# Questions at the interface: a nanobody against a bacterial acetyltransferase

## The two chains and the site

What are the two molecules? The target is [ribosomal protein bS18]-alanine N-acetyltransferase from Geovibrionaceae, possibly one domain of it. The binder is a nanobody of 124 residues.

Target: MIRNAEHEDIDRILVIENTSFPRPWSRKSFETELFKDNCDFLVYDIDGSIAGYIVFWYILDEAELAVVAVADGFRRQGIAGRLLTYCVEKNKNINVIYLEVEKTNSSAVKLYEKKGFRTNGEIKDYYGEGRHALRMSCLRKDYRGDEYA

Starting binder: QVQLQESGGGLVQAGGSLRLSCTVSGRISSFAWLGWFRQAAGKGREFVAAMRWATGSTYHTDSVKGRFTISKDSAKNTMYLQMNSLKPEDTAVYYCAHRWYGRHPDSEKAFDNWGQGTQVTVSS

Here is the predicted structure of the unmutated complex.
């Protein structure tokens, strides 16, 4: 279900990326992440379809959520949250997680707030004139993943 | 909040060298970028070089590649720009800048905090 991304996934990932973000990553950027150390590049695979993907970076005890996206037909099923939680639980040395998100992306902002992220800054016009980014972070101890038995 | 203070600017003859310093007050995250920009009279701010603080990975604009070297002293929370083989077209106010995290930055919009600038003048 959640698995490592492969080179063959990139075409489908790019379709999702280009319809999800104002400044989408290039093919070359995704190709670089496939082989990069200190990076989790994962897909959420449902019956051979890519429902979503994540790129999660880590340096020392800190992490950054570089990108997470969900395909249109699979939204509102908790896929982005499951991908993020998977990365946080897998990387036990991480004490803080950073991200940037478009200010008007209310569903993403709400997801991150529910996971324990807080806004601590803003970059004006980062995604273009009038399109601001929020800077959010979460201490590991405050992260709200899935419960387990 | 991060505060930045540049030093080391001055007047130098063409072919000479200068070393700029940028001292950072406050915490610098592992994902932070520190960078140098410059602004010649009557022109916009131009990216010069940046460093990912924790890893030391660096990027330079083409016009300074091979002549300018970015480095750091982590114990002093200080970044340096070593400028060699200086040309009159390098004359500008040089600014250091801080980005909390993110991808490799190459524009001023990517940076969160700025120093006040230091003048570098290269005479012919």
């Amino acid at each position: 279900m959640i698995r490592n991304a492969e080179h063959e996934d990139i075409d489908r990932i790019l379709v999702i990326e280009n319809t999800s973000f104002p400044r989408p990553w290039s093919r070359k950027s995704f190709e670089t992440e496939l082989f990069k150390d200190n990076c989790d590049f994962l897909v959420y695979d449902i019956d051979g379809s890519i429902a979503g993907y994540i790129v999660f970076w880590y340096i020392l005890d800190e992490a950054e959520l570089a990108v997470v996206a969900v395909a249109d037909g699979f939204r509102r099923q908790g896929i982005a949250g499951r991908l993020l939680t998977y990365c946080v639980e897998k990387n036990k040395n991480i004490n803080v997680i950073y991200l940037e998100v478009e200010k008007t992306n209310s569903s993403a902002v709400k997801l991150y707030e529910k996971k324990g992220f807080r806004t601590n800054g803003e970059i004006k016009d980062y995604y273009g004139e009038g399109r601001h980014a929020l800077r959010m972070s979460c201490l590991r101890k405050d992260y709200r993943g899935d419960e387990y038995a | 909040q991060v505060q930045l203070q540049e030093s080391g600017g001055g007047l130098v003859q063409a072919g000479g060298s200068l070393r700029l310093s940028c001292t950072v007050s406050g915490r610098i995250s592992s994902f932070a970028w520190l960078g140098w920009f410059r602004q010649a009279a009557g022109k916009g701010r131009e990216f010069v070089a940046a460093m990912r603080w924790a890893t030391g990975s660096t990027y330079h604009t083409d016009s300074v590649k091979g002549r300018f070297t970015i480095s750091k002293d982590s114990a002093k929370n200080t970044m340096y720009l070593q400028m060699n083989s200086l040309k009159p077209e390098d004359t500008a106010v040089y600014y250091c800048a801080h980005r909390w995290y993110g991808r490799h930055p190459d524009s001023e919009k990517a940076f969160d905090n700025w120093g006040q600038g230091t003048q570098v003048t290269v005479s012919s």

How are residues numbered? Sequentially along each chain as shown, not by an antibody scheme.

Where does the parent sit? In the starting model, the binder's CDR1 and CDR3 do most of the work. CDR1 residue Phe31 packs against target residues Trp57, Tyr58, Ile59 and Tyr98, among others, while Arg27 pairs with target Glu62. In CDR3, Tyr101 reaches target Glu64, Tyr98 and Arg135, Arg99 pairs with Glu100, and Asp112 pairs with Arg135. CDR2 adds a small contact from Thr55 to Ile59.

How are effects judged? Structures and outcomes alike are computed from modelled interfaces; none has been measured at the bench.

## CDR1 beside Glu62 and Tyr98

Hey, Ser29→Thr in CDR1: good idea or bad idea for binding?

Prediction: Good idea; affinity rises, and the mutant becomes the new parent. Ser29 makes only marginal contact with target Glu62 and Tyr98. Thr29 packs more firmly on Tyr98, probably because its extra methyl group offers a little more surface.

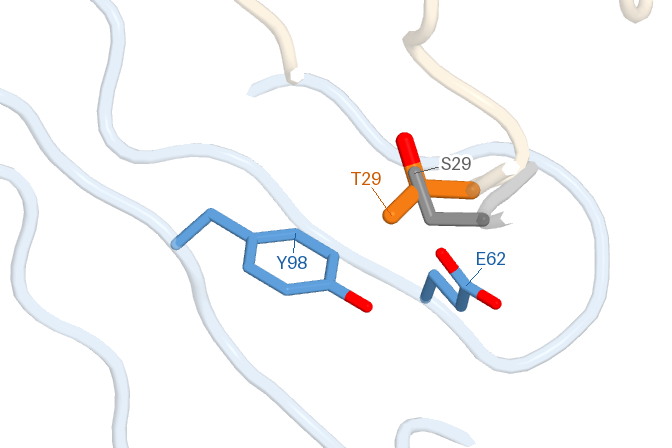
Close-up of Ser29→Thr with target Glu62 and Tyr98; the old side chain is gray, the new one orange and the target's residues blue. Each close-up shows one of several predicted models, with close polar atoms joined by dashes; some don't hold up in repeat predictions, and the text doesn't count them.

I wonder if you could help me understand the effect of Ser30→Asn together with Arg99→Tyr on how well the binder recognises the target.

Prediction: Recognition suffers, so the parent stays. In CDR1, Asn30 keeps Ser30's contacts with target Ile59 and Glu62 and adds a hydrogen bond to the backbone of Ile59. In CDR3, Tyr99 still hydrogen-bonds to Glu100 and Tyr126, but the salt bridge from Arg99 to Glu100 is gone. Losing that charge pairing may be the cost, though the two mutations are not separated here.

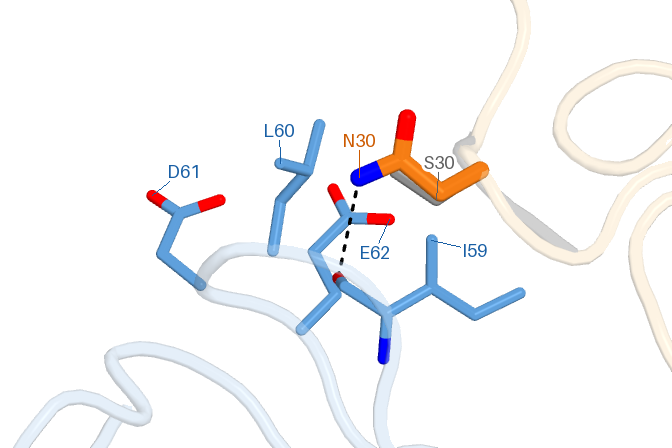
Close-up of Ser30→Asn with target Ile59, Leu60, Asp61 and Glu62.

How would binding to the target shift if the binder took on Thr29→Tyr?

Prediction: It would likely weaken, and by a large margin; Thr29 is kept. Both side chains pack on target Tyr98, and the only other listed change is a lost hydrogen bond from binder Arg27 to Tyr98. The contacts hardly account for so large a drop, but tyrosine's bulk may be hard to fit here.

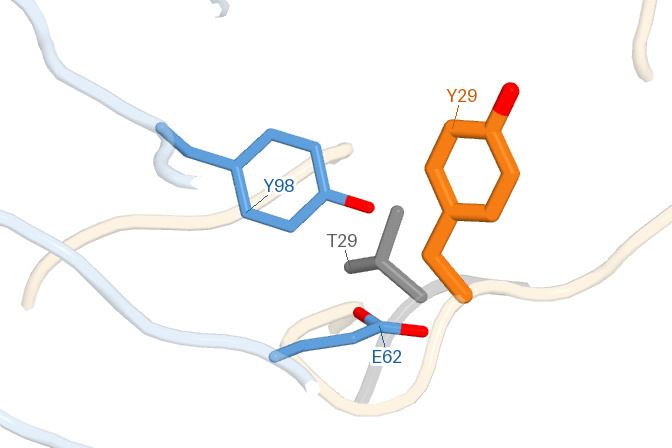
Close-up of Thr29→Tyr with target Glu62 and Tyr98.

Hey, Ser30→Pro: good idea or bad idea for binding?

Prediction: Bad idea; binding drops, and the parent is unchanged. Ser30 packs on target Ile59 and Glu62, and its backbone hydrogen-bonds to Glu62. Pro30 keeps the packing and touches Leu60 too, but loses that hydrogen bond, a plausible reason for the decline. Thr29 also loses its packing on Tyr98.

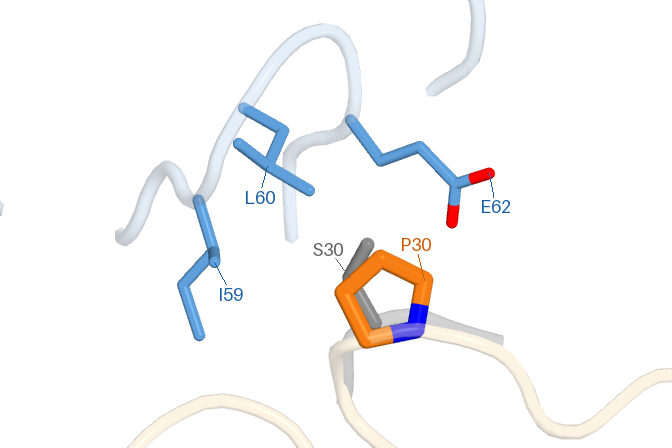
Close-up of Ser30→Pro with target Ile59, Leu60 and Glu62.

## CDR3 between Tyr98, Arg135 and Tyr126

I wonder if you could help me understand the effect of Tyr101→Trp together with Ala110→Gly on how well the binder recognises the target.

Prediction: Recognition improves, and both mutations are carried forward. Trp101 still packs on target Glu64, Tyr98 and Arg135, and now also on Glu100, Asn120 and Met136. It gives up Tyr101's hydrogen bonds to Arg135 and to the backbone of Met136, but keeps the one to the backbone of Leu99. Gly110 gains a backbone hydrogen bond to Arg135, where Ala110 has little contact. Tryptophan's larger aromatic surface may help, but the pair cannot be untangled. The gain comes despite the loss of Arg27's salt bridge with Glu62.

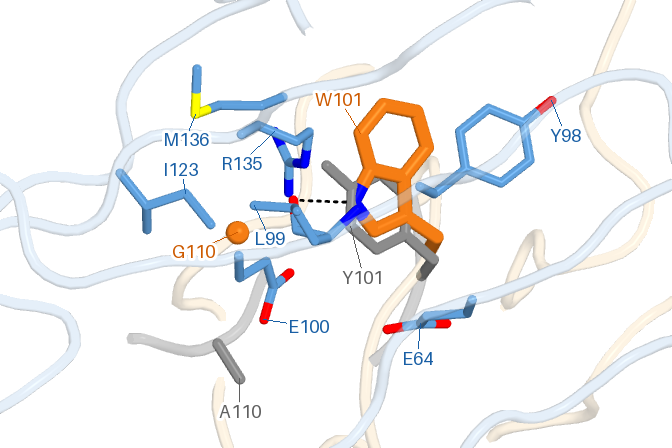
Close-up of Tyr101→Trp and Ala110→Gly with target Glu64, Tyr98, Leu99, Glu100, Ile123, Arg135 and Met136.

How would binding to the target shift if the binder took on Lys109→Leu?

Prediction: It would probably not shift, so Lys109 remains in the parent. Lys109, in CDR3, packs on target Asp125 and Tyr126; Leu109 keeps only Tyr126. The charge on lysine seems to matter little here, as no salt bridge with Asp125 is modelled.

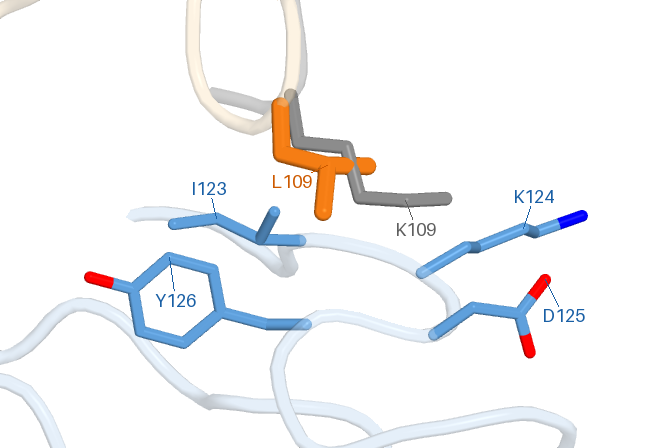
Close-up of Lys109→Leu with target Ile123, Lys124, Asp125 and Tyr126.

## The aromatic contacts of CDR1 and CDR3

Hey, Ser30→Leu together with Phe31→Tyr: good idea or bad idea for binding?

Prediction: Bad idea; binding drops steeply, and neither mutation is kept. In the parent, Phe31 packs on target Trp57, Tyr58, Ile59, Glu62, Ala63, Glu64 and Tyr98, with Ser30 beside it on Ile59 and Glu62. The mutant has no reliably modelled placement, so its contacts cannot be compared, nor can the blame be divided between the two changes.

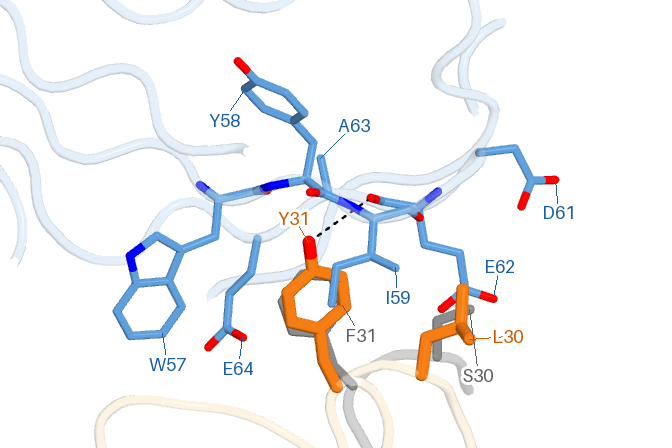
Close-up of Phe31→Tyr and Ser30→Leu with target Trp57, Tyr58, Ile59, Asp61, Glu62, Ala63 and Glu64.

I wonder if you could help me understand the effect of Trp101→Met on how well the binder recognises the target.

Prediction: Recognition suffers badly, and Trp101 stays. Trp101 packs across target Tyr98, Glu100, Arg135 and their neighbours, and hydrogen-bonds to the backbone of Leu99. Methionine is greasy but has no aromatic ring, which may be what is missed. The model does not settle on a dependable pose for the mutant, so the new contacts are unknown.

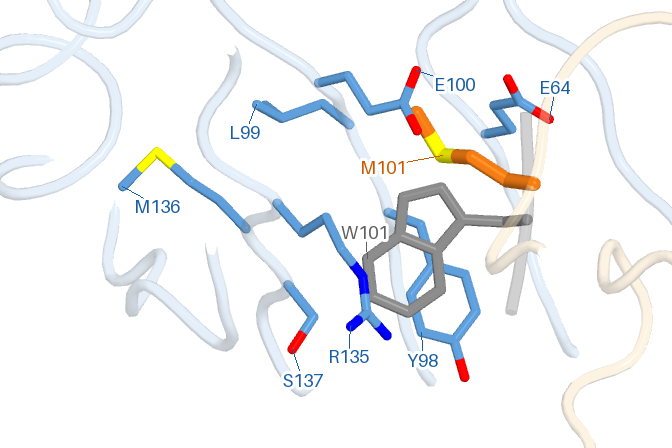
Close-up of Trp101→Met with target Glu64, Tyr98, Leu99, Glu100, Arg135, Met136 and Ser137.

How would binding to the target shift if the binder took on Phe31→Gln?

Prediction: It would likely weaken a great deal, so the parent keeps Phe31. This mutation is tested alone at the residue that packs on target Trp57, Tyr58, Ile59 and Tyr98. Glutamine is polar and lacks an aromatic ring, a poor match for such surroundings. Again, the mutant's pose is too uncertain to read contacts from.

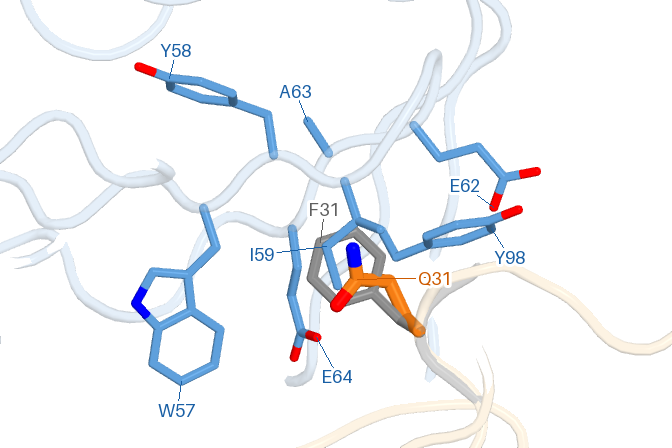
Close-up of Phe31→Gln, laid onto the earlier design's pose, with target Trp57, Tyr58, Ile59, Glu62, Ala63, Glu64 and Tyr98.

## CDR3 away from the centre, and Arg23

Hey, Phe111→Tyr: good idea or bad idea for binding?

Prediction: Good idea; affinity rises, and Tyr111 enters the parent. Yet neither Phe111 nor Tyr111, late in CDR3, holds a steady contact with the target, so any benefit must be indirect. Elsewhere, binder Ser30 gains a hydrogen bond to Glu62, and Arg103 gains a salt bridge with Glu17 and a backbone hydrogen bond to Trp25. The contacts do not show how the mutation would cause these changes.

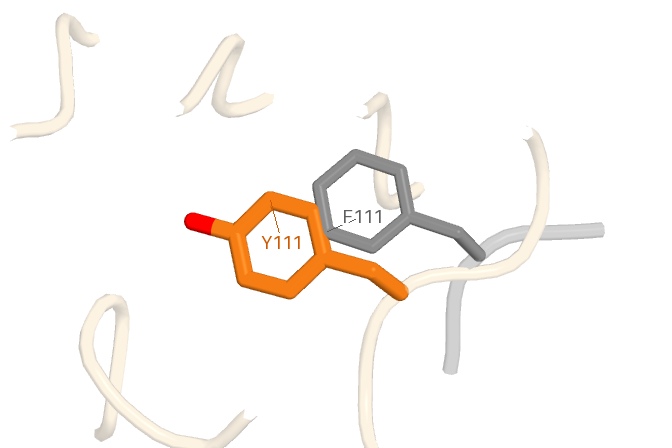
Close-up of Phe111→Tyr, with no target residue close enough to be drawn.

I wonder if you could help me understand the effect of Ser107→Asp on how well the binder recognises the target.

Prediction: Recognition looks essentially the same, and the parent keeps Ser107. In CDR3, Ser107 hydrogen-bonds to target Arg23; Asp107 forms a salt bridge with it instead. Binder Asp106 already pairs with Arg23, so a second negative charge may add little.

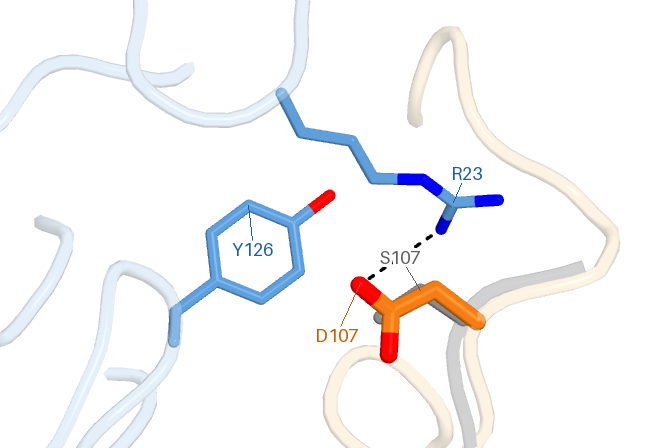
Close-up of Ser107→Asp with target Arg23 and Tyr126.

## Ser30 and Arg103 among the acidic residues

How would binding to the target shift if the binder took on Ser30→Lys?

Prediction: It would probably not shift, and Ser30 is retained. Lys30 keeps the backbone hydrogen bond to target Glu62 and the packing on Ile59 and Glu62, and adds salt bridges with Asp61 and Glu62. It loses Ser30's side-chain hydrogen bond to Glu62. The new charge pairs suit this acidic spot, but seem to bring no net gain.

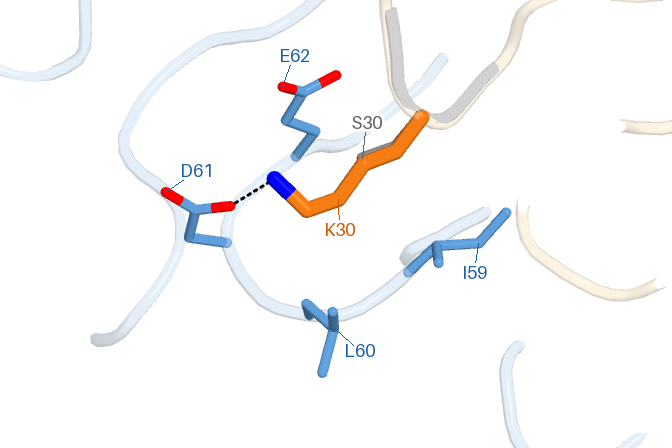
Close-up of Ser30→Lys with target Ile59, Leu60, Asp61 and Glu62.

Hey, Arg103→His: good idea or bad idea for binding?

Prediction: Bad idea; binding drops, and Arg103 stays. From CDR3, Arg103 pairs with target Glu17, packs on Trp25, Trp57, Ala66 and Val67, and hydrogen-bonds to the backbone of Ala66. His103 still packs on Trp25, Trp57 and Ala66 and gains a hydrogen bond to Glu64, but loses the rest, including the salt bridge. Histidine's shorter reach may explain the loss.

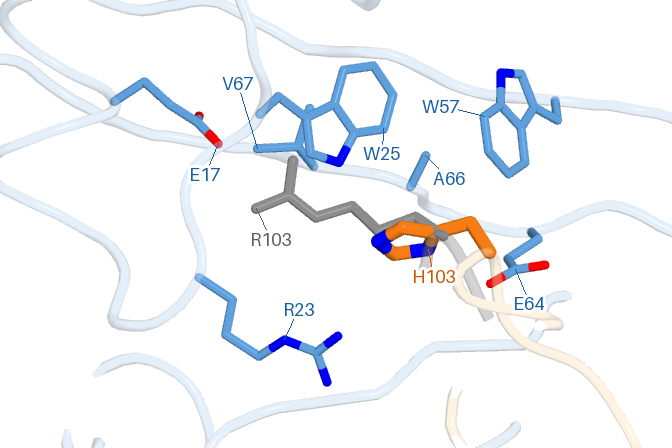
Close-up of Arg103→His with target Glu17, Arg23, Trp25, Trp57, Glu64, Ala66 and Val67.

I wonder if you could help me understand the effect of Arg103→Glu on how well the binder recognises the target.

Prediction: Recognition suffers severely, and the parent is untouched. Glu103 packs on target Trp25 and Trp57 and hydrogen-bonds to Trp25, but the salt bridge with Glu17 and the contacts with Ala66 and Val67 disappear. The reversed charge is a likely culprit: a negative side chain cannot pair with Glu17.

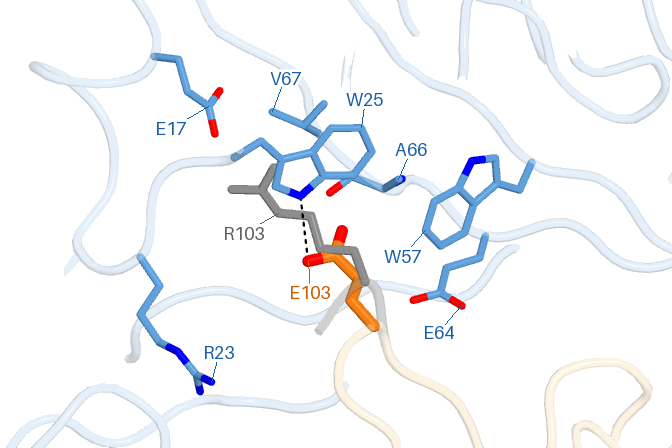
Close-up of Arg103→Glu with target Glu17, Arg23, Trp25, Trp57, Glu64, Ala66 and Val67.

## CDR2 and the end of CDR3

How would binding to the target shift if the binder took on Thr55→Lys and Gly110→Ile together?

Prediction: It would likely weaken sharply, so neither mutation is adopted. In CDR2, Lys55 packs on target Ile59 just as Thr55 does. In CDR3, Ile110 gains packing on Tyr126 but loses Gly110's backbone hydrogen bond to Arg135. Nearby, Arg99 and Lys109 lose contacts with Tyr126, and Ser107 loses its bond to Arg23. The bulk of isoleucine may disturb this stretch, but the mutations are not tested apart.

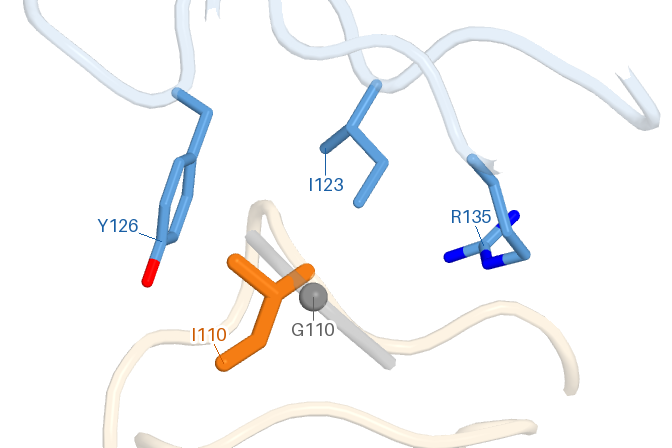
Close-up of Gly110→Ile with target Ile123, Tyr126 and Arg135.

## The whole interface

Which design comes out best? The parent carrying Ser29→Thr, Tyr101→Trp, Ala110→Gly and Phe111→Tyr, which is predicted to bind far better than the starting binder.

Final binder: QVQLQESGGGLVQAGGSLRLSCTVSGRITSFAWLGWFRQAAGKGREFVAAMRWATGSTYHTDSVKGRFTISKDSAKNTMYLQMNSLKPEDTAVYYCAHRWWGRHPDSEKGYDNWGQGTQVTVSS

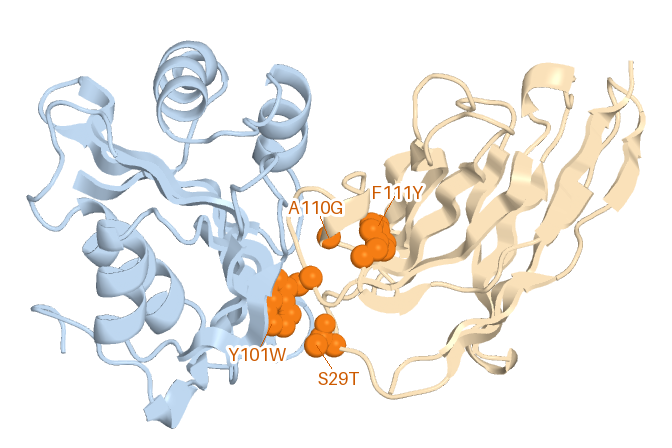
The whole final complex, with the target pale blue, the binder pale orange and the side chains that differ from the start as orange spheres.

What does this target want from a binder? The predictions favor an aromatic residue at each of two positions. Phe31 fills the surroundings of target Trp57, Tyr58, Ile59 and Tyr98, and polar glutamine fares very poorly there. At position 101, tryptophan is favored beside Tyr98, Glu100 and Arg135; methionine is a poor substitute, while tryptophan's edge over tyrosine is seen only alongside Ala110→Gly.

Where does charge matter? Position 103 favors arginine, long and positive, near target Glu17 and the Trp25 and Trp57 surface; histidine is worse and glutamate much worse. Arg99 opposite Glu100 also looks worth keeping, though its replacement was tested only in a pair. Extra charge is no sure gain: new salt bridges from Lys30 or Asp107 leave predicted binding level.

Where is restraint better? Position 29 favors small threonine over serine and, by far, over tyrosine. Position 30 tolerates serine or lysine, but proline, which loses the backbone hydrogen bond to Glu62, is best avoided. Glycine at 110 looks sensible and isoleucine risky, though both were tested only in pairs. Position 109 is permissive, at least for leucine. Tyr111 is favored for reasons the contacts leave open.